Fitting a nanobody to a Catalinimonas nucleotidyltransferase domain-containing protein

How can a binder cover oily side chains while satisfying the polar groups among them? That is the problem posed by this site on a nucleotidyltransferase domain-containing protein from Catalinimonas, where aromatic rings lie beside charged residues, the end of a helix and exposed backbone.

Target sequence: MKIHNNIPQQVKEAVLALDSEAEVVLFGSQARGDSHEESDWDFLIISDKLAQKEEKRRLRSVLLDMELQDEVIISQIVMTPNEWKRSTGMPLYEEITNEGQWV

Starting nanobody sequence: QVQLVESGGGLVQAGGSLRLSCAASGRLFLLLVMAWFRQAPGKEREFVAAVKGGGKTDYADSVKGRFTISRDNAKNTVFLQMNSLKPEDTAVYYCAAARLGYNYDWRGYYDYWGQGTQVTVSS

Folding the sequences together gives this model.
Amino acid sequence: MKIHNNIPQQVKEAVLALDSEAEVVLFGSQARGDSHEESDWDFLIISDKLAQKEEKRRLRSVLLDMELQDEVIISQIVMTPNEWKRSTGMPLYEEITNEGQWV
Amino acid sequence: QVQLVESGGGLVQAGGSLRLSCAASGRLFLLLVMAWFRQAPGKEREFVAAVKGGGKTDYADSVKGRFTISRDNAKNTVFLQMNSLKPEDTAVYYCAAARLGYNYDWRGYYDYWGQGTQVTVSS
Repeated sequence: MKIHNNIPQQVKEAVLALDSEAEVVLFGSQARGDSHEESDWDFLIISDKLAQKEEKRRLRSVLLDMELQDEVIISQIVMTPNEWKRSTGMPLYEEITNEGQWV
Repeated sequence: QVQLVESGGGLVQAGGSLRLSCAASGRLFLLLVMAWFRQAPGKEREFVAAVKGGGKTDYADSVKGRFTISRDNAKNTVFLQMNSLKPEDTAVYYCAAARLGYNYDWRGYYDYWGQGTQVTVSS
């Protein structure tokens, strides 16, 4: 069992290995600093490439390996830049844009 | 890469108003914290106001109630409405941007800076 202190950086590196143009945003309790022991690590991933069905599957597989290695739960939402731009007004959008961390 | 261009500075009498604008380039403007700083001659640059993509704001105590920061996310533009201006508001005003981050220090480090616009308040 291996404990890591930098889950956001590891997720960013794994994502960029699949799409160098992707952007990674941490949100939720880990970004706010009010997490507890079993809190998810919530990420928004903005990528045209990784929003495609086969690429989402590859991404999930990589993140699953990290979850098993570090014994954490990583939850991701993948959007294209256009989908992200159209998300204005949704509660998640405001949470991310006020409290998130652009990794 | 973000480029910032300020406009709207000028000369105004004490008690007057002025509106500064800052046009930002680049994608993902919504993930930038936008801010205004100012620097008077012989003084250190100081924080004025900041706004996050979701609308949360912070203000220096010296400008609360007189200045309002806002942004138009569709136009990638941030504004500073300055009312009840005083001679001590005279400074070069800089637009700044930072990547939305975990820490709460809105008054600290900013990655991108404009060239500044002069505001002069006469008595």

All structures and mutation effects described here come from computational prediction, and none is measured. Residues are numbered sequentially along each chain, without an antibody numbering scheme.

At the start, the nanobody's first binding loop, CDR1, lays leucines against target E23, V25, Y93 and W102. CDR2 meets the helix end at target T97, N98 and E99, and CDR3 follows the target's tail from G100 to V103. Each design is made from, and compared with, the best one so far, called the parent. Mutations are always in the binder.

Q: Binder K52, in CDR2, rests against target N98 and hydrogen-bonds to its backbone. Does K52R damage binding?

A: It does; predicted binding suffers greatly, and the parent stays. No reliable pose emerges, so contacts cannot explain the loss, though arginine's broad tip may be hard to accommodate.

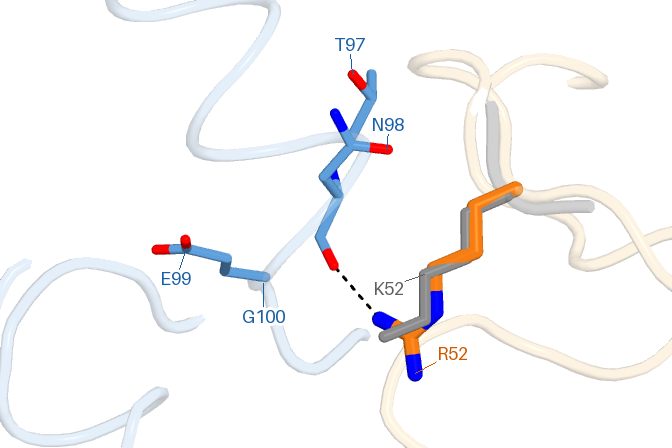
K52R is shown with the old side chain in gray, the new one in orange, and target T97, N98, E99 and G100 in blue. Only one of the repeated predictions is pictured each time, with dashes for its possible hydrogen bonds; a bond that most other predictions lack is treated as absent in the text.

Q: Binder R99, in CDR3, lies on target W102 and hydrogen-bonds to the V103 backbone, close to the positive target K12. Does the R99E variant bind less or more avidly than the parent?

A: Far less avidly, by prediction, so it is dropped. Its placement is uncertain. Any attraction to target K12 apparently fails to replace what arginine provides.

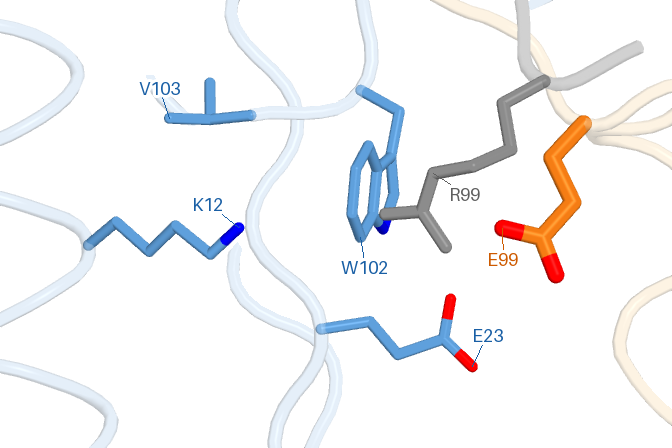
R99E is shown with target K12, E23, W102 and V103.

Q: Consider L32Y, at a CDR1 leucine that touches target W102. Does it raise, lower or preserve binding?

A: It raises predicted binding, and this design becomes the parent. Y32 still touches target W102, and binder L31 now reaches target W84. An aromatic ring probably offers the flat tryptophan a better packing surface.

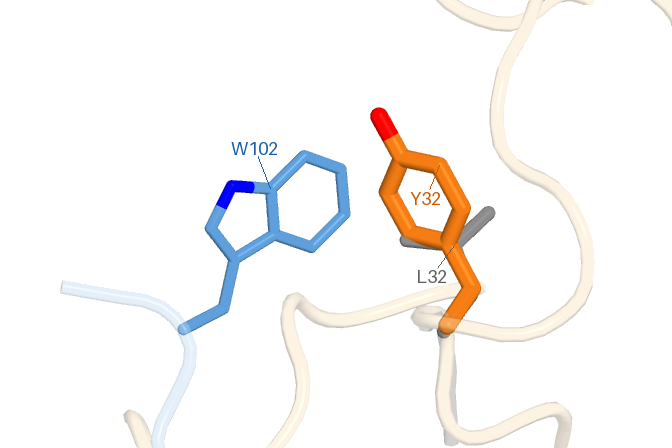
L32Y is shown beside target W102.

Q: The backbone of binder G54, in CDR2, hydrogen-bonds to target T97 and N98. Binder L100, in CDR3, touches target T97 and G100 and pairs backbones with W102. Does G54R/L100I damage binding?

A: It does; predicted binding falls steeply, and neither mutation is kept. There is no trustworthy pose to inspect. Losing glycine's flexibility or adding a branch near the backbone could each disturb these hydrogen bonds.

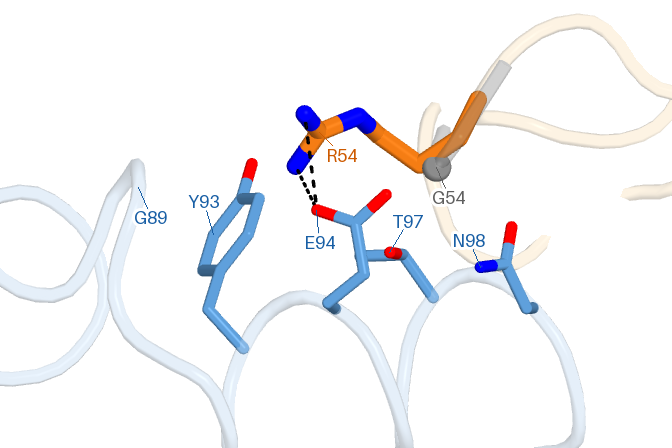
G54R is shown with target G89, Y93, E94, T97 and N98.

Q: Binder L30, in CDR1, leans on target Y93. Does the L30D variant bind less or more avidly than the parent?

A: Much more avidly, as modelled, making it the new parent. D30 both touches and hydrogen-bonds to target W84 and Y93. Binder G53 gains a backbone hydrogen bond with target T97, while binder L31 leaves target V25 and W84. The carboxylate probably suits the polar edges of these rings, the tryptophan NH and tyrosine hydroxyl, which leucine cannot satisfy.

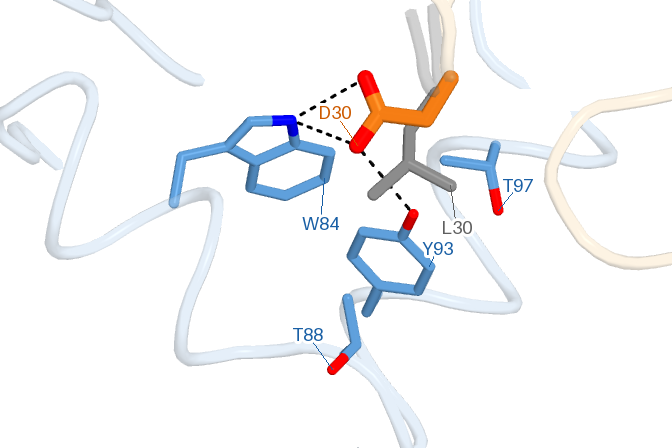
L30D is shown with target W84, T88, Y93 and T97.

Q: Consider R27F/G55P. Binder R27, in CDR1, grazes target E21, E23, P81 and W102, while the backbone of binder G55, in CDR2, hydrogen-bonds to target N98. Does the pair raise, lower or preserve binding?

A: It lowers predicted binding sharply and is discarded. F27 finds no lasting contact, and P55 only brushes target N98. Binder G54 loses its hydrogen bonds to target T97 and N98, and binder L28 leaves target W102. Proline, rigid and lacking a backbone NH, plausibly disrupts the turn, although F27 may share the blame.

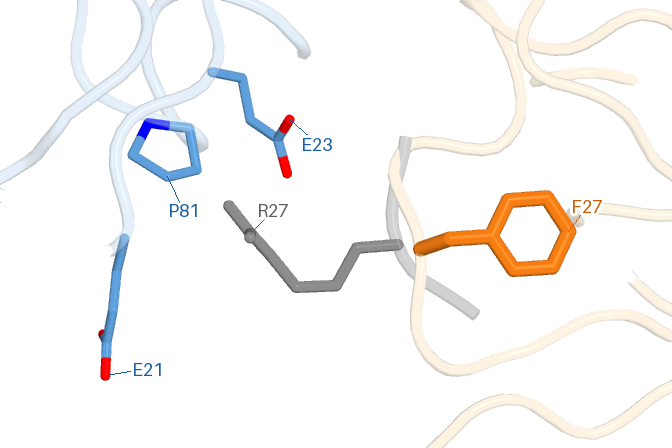
R27F is shown with target E21, E23 and P81.

Q: In this parent, binder R99 forms a salt bridge with target E23, besides meeting W102 and V103 and sitting near K12. Does R99N damage binding?

A: It does; predicted binding suffers badly, so arginine stays. N99 retains only the packing against target W102. Asparagine is neutral and probably too short to reach arginine's polar partners.

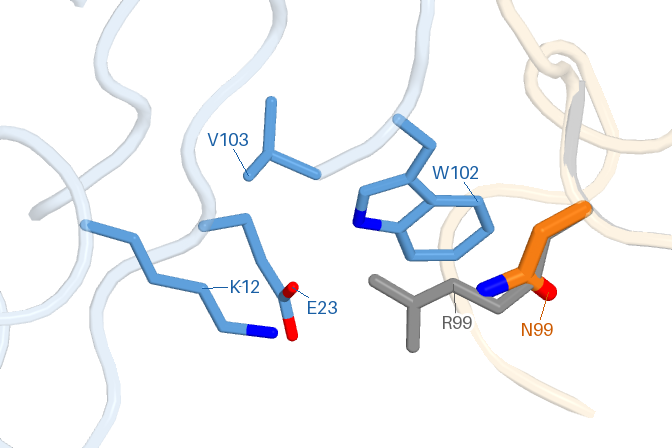
R99N is shown with target K12, E23, W102 and V103.

Q: R99Y puts a ring in place of that same arginine, which links target E23, W102 and V103. Does this variant bind less or more avidly than the parent?

A: Less avidly, by prediction, and the parent stands. Y99 touches target W102 but lacks the salt bridge and backbone hydrogen bond. The loss is milder than with asparagine, perhaps because this ring packs better.

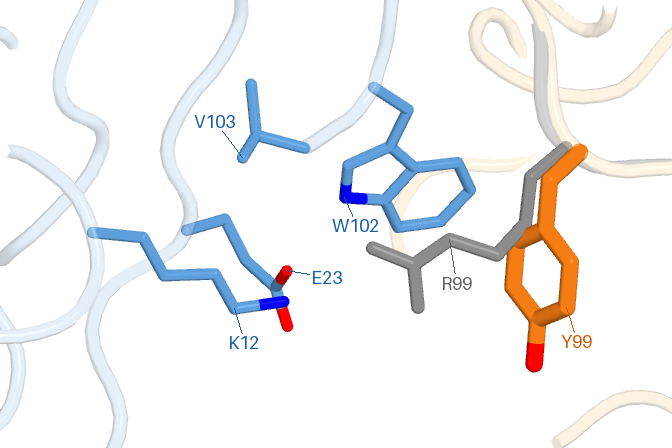
R99Y is shown with target K12, E23, W102 and V103.

Q: Consider L28Y/Y32L in CDR1. Binder L28 touches target E23, I46 and W102, and binder Y32 also meets that tryptophan. Does the exchange raise, lower or preserve binding?

A: It roughly preserves predicted binding, and the parent is retained. Y28 keeps the old contacts and adds target W84, L32 still meets target W102, and binder L31 regains target V25. Since tyrosine was favored earlier at position 32, a gain at 28 may offset its removal.

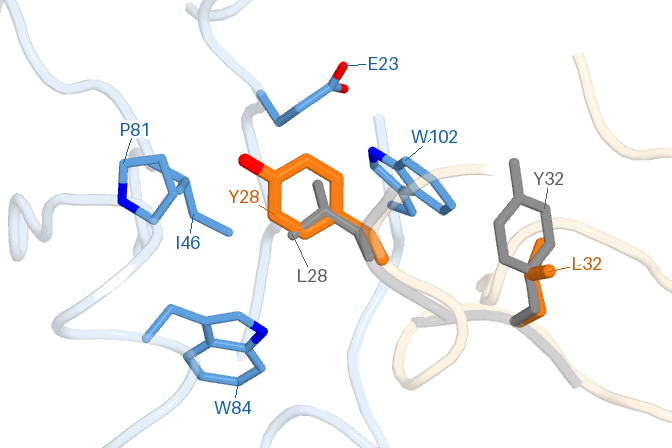
L28Y/Y32L is shown with target E23, I46, P81, W84 and W102.

Q: Binder L100 sits against target T97 and G100 and pairs backbones with W102, while binder G101 skims target G100 and Q101. Does L100F/G101A damage binding?

A: It does; computed binding is much weaker, and the pair is dropped. F100 touches target Q101 instead and loses the backbone pairing, A101 has no stable contact, and binder G54 loses its hydrogen bond to target T97. Extra bulk at either position may push CDR3 out of register.

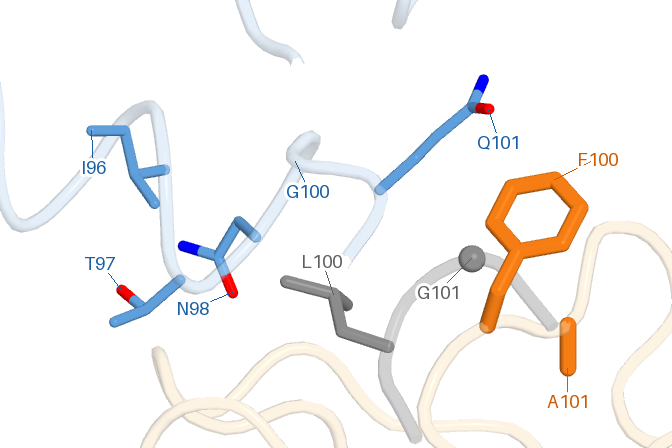
L100F/G101A is shown with target I96, T97, N98, G100 and Q101.

Q: Binder D30 touches and hydrogen-bonds to target W84 and Y93. Does the D30Y variant bind less or more avidly than the parent?

A: Far less avidly, as predicted, so aspartate remains. No dependable pose is found. Together with the leucine result, this suggests that the position prefers a compact hydrogen-bond acceptor to bulk.

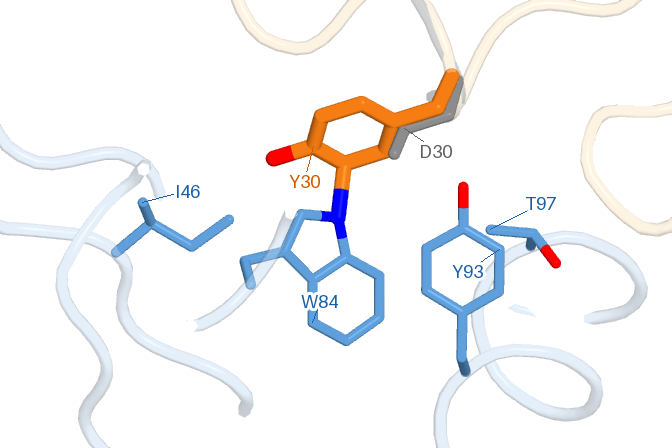
D30Y is shown with target I46, W84, Y93 and T97.

Q: Consider K52T, replacing the lysine that touches target N98 and bonds to its backbone. Does it raise, lower or preserve binding?

A: It leaves predicted binding about the same, and the parent stays. T52 also touches and hydrogen-bonds to target N98, so lysine's length and charge appear dispensable.

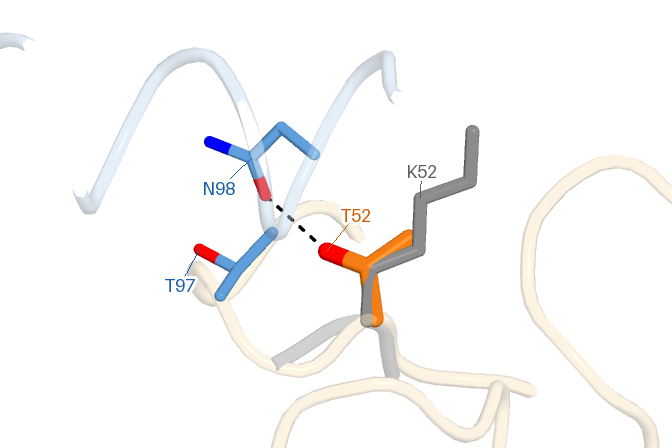
K52T is shown with target T97 and N98.

Q: Binder R99 combines packing against target W102 with polar links to target E23 and V103. Does R99W damage binding?

A: It does; predicted binding drops heavily, and the design is set aside. It cannot be placed with confidence. Tryptophan may be too bulky here, and it lacks arginine's charged, flexible reach.

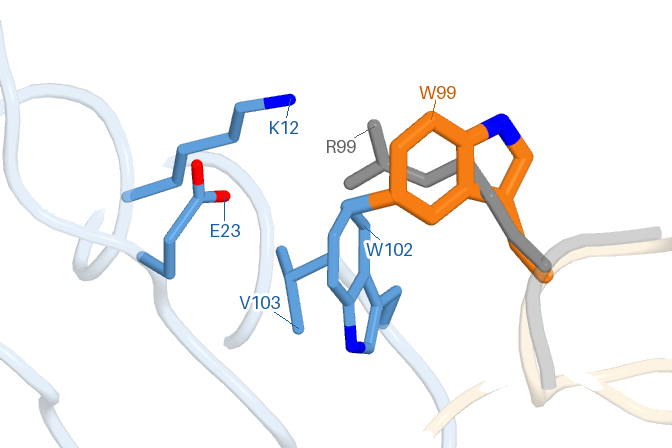
R99W is shown with target K12, E23, W102 and V103.

Q: Binder Y32 lies against target W102. Does the Y32G variant bind less or more avidly than the parent?

A: Much less avidly, as modelled, so tyrosine is kept. G32 makes no persistent contact, and the hydrogen bonds from binder G53 to target T97 and binder R99 to target V103 disappear. Binder D30 and L31 newly touch target T97 and W84, respectively. A substantial side chain at position 32 seems to help seat the other loops.

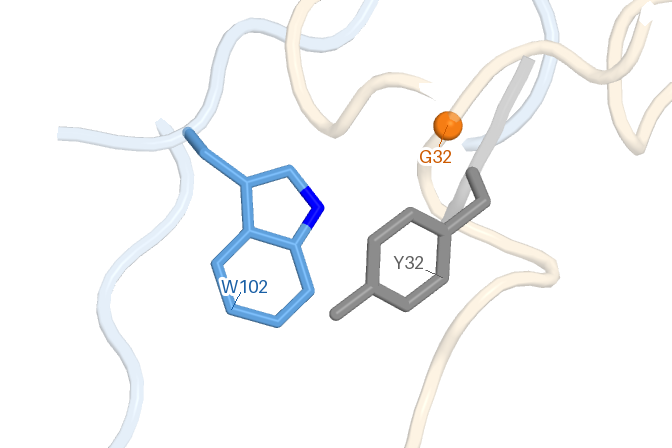
Y32G is shown beside target W102.

Q: Consider L28Y/Y102R. Binder L28 touches target E23, I46 and W102, whereas binder Y102, in CDR3, has no regular contact with the target. Does the pair raise, lower or preserve binding?

A: It raises predicted binding, and both mutations enter the parent. Y28 adds target W84 to leucine's contacts, while binder R102 finds no steady partner. The wider packing is a plausible cause, but neither mutation is tested alone.

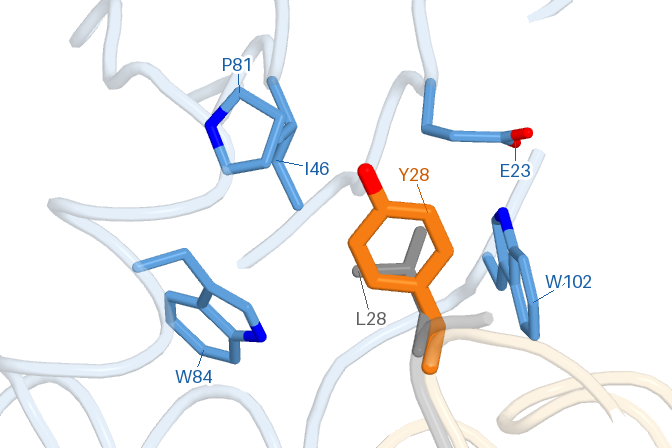
L28Y is shown with target E23, I46, P81, W84 and W102.

Q: Binder K52 still rests on target N98 and bonds to its backbone. Does K52S damage binding?

A: It doesn't; predicted binding is about level, and the parent is unchanged. S52 hydrogen-bonds to target N98 without packing against it, and binder G53 loses its backbone bond to target T97. A small polar side chain again appears sufficient.

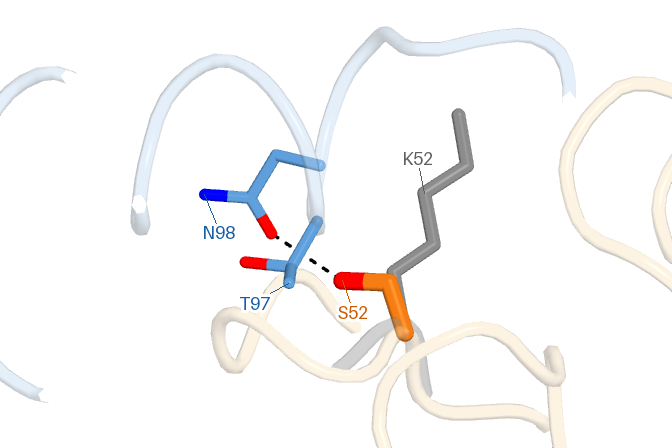
K52S is shown with target T97 and N98.

Q: Binder G53, in CDR2, pairs backbones with target T97, and binder G101, in CDR3, lightly brushes target G100 and Q101. Does the G53H/G101L variant bind less or more avidly than the parent?

A: Far less avidly, by prediction, so both glycines stay. With no reliable pose, the cause is unclear. Either position may lack room for a large side chain.

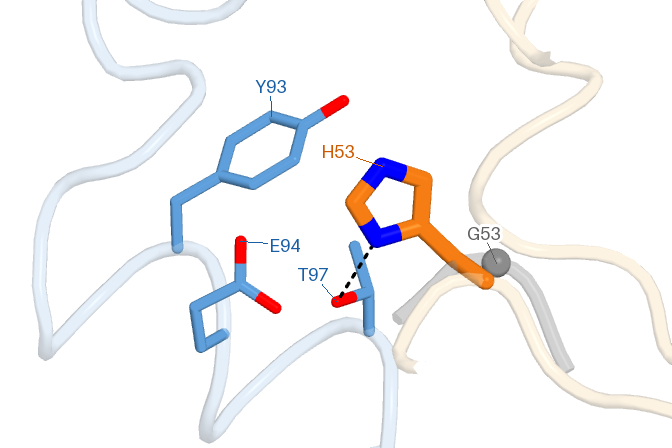
G53H is shown with target Y93, E94 and T97.

Q: Consider Y28E/D30S. Binder Y28 covers target E23, I46, W84 and W102, and binder D30 touches and hydrogen-bonds to target W84 and Y93. Does the pair raise, lower or preserve binding?

A: It lowers predicted binding greatly and is not kept. E28 touches only target I46 and W102, S30 bonds only to target W84, and binder N73 picks up a hydrogen bond to target Y93. Reduced packing and an acid placed near target E23 may both contribute.

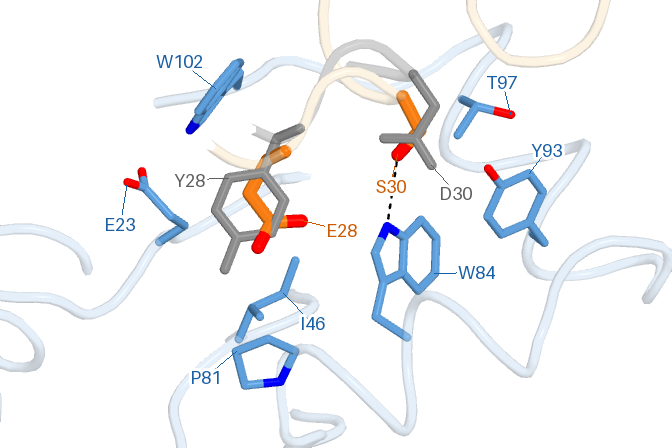
Y28E/D30S is shown with target E23, I46, P81, W84, Y93, T97 and W102.

The best design overall is L28Y/L30D/L32Y/Y102R. It is predicted to bind far better than the starting nanobody, and its interface is modelled with confidence.

Final sequence: QVQLVESGGGLVQAGGSLRLSCAASGRYFDLYVMAWFRQAPGKEREFVAAVKGGGKTDYADSVKGRFTISRDNAKNTVFLQMNSLKPEDTAVYYCAAARLGRNYDWRGYYDYWGQGTQVTVSS

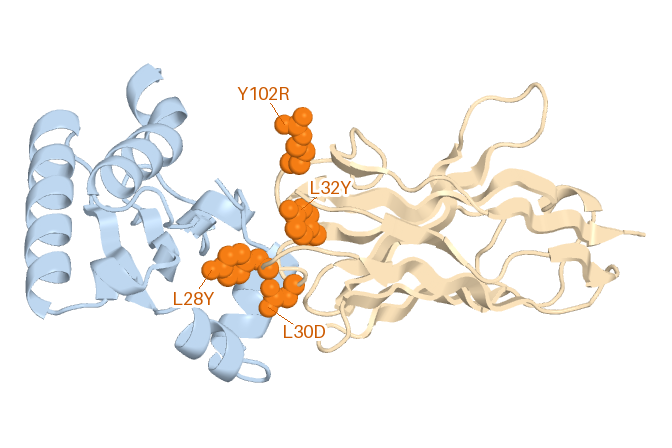
The whole final complex shows the target in pale blue, the binder in pale orange, and side chains that differ from the start as orange spheres.

What does this target want from a binder? In CDR1, the predictions favor covering target W102 with Y28, L31 and Y32, while a compact aspartate at position 30 accepts hydrogen bonds from target W84 and Y93. They disfavor a bulky side chain at 30 and the loss of the side chain at 32.

In CDR2, they favor keeping G53, G54 and G55, whose backbone grips the helix end at target T97 and N98, with binder K56 forming a salt bridge to target E99. Binder position 52 accepts lysine, threonine or serine, but arginine fares poorly.

In CDR3, they favor arginine at 99 over every replacement tried, despite the nearby target K12, and leucine at 100, whose backbone pairs with target W102. Replacing that leucine or enlarging the interface glycines of CDR2 and CDR3 looks best avoided, although that evidence comes only from paired mutations.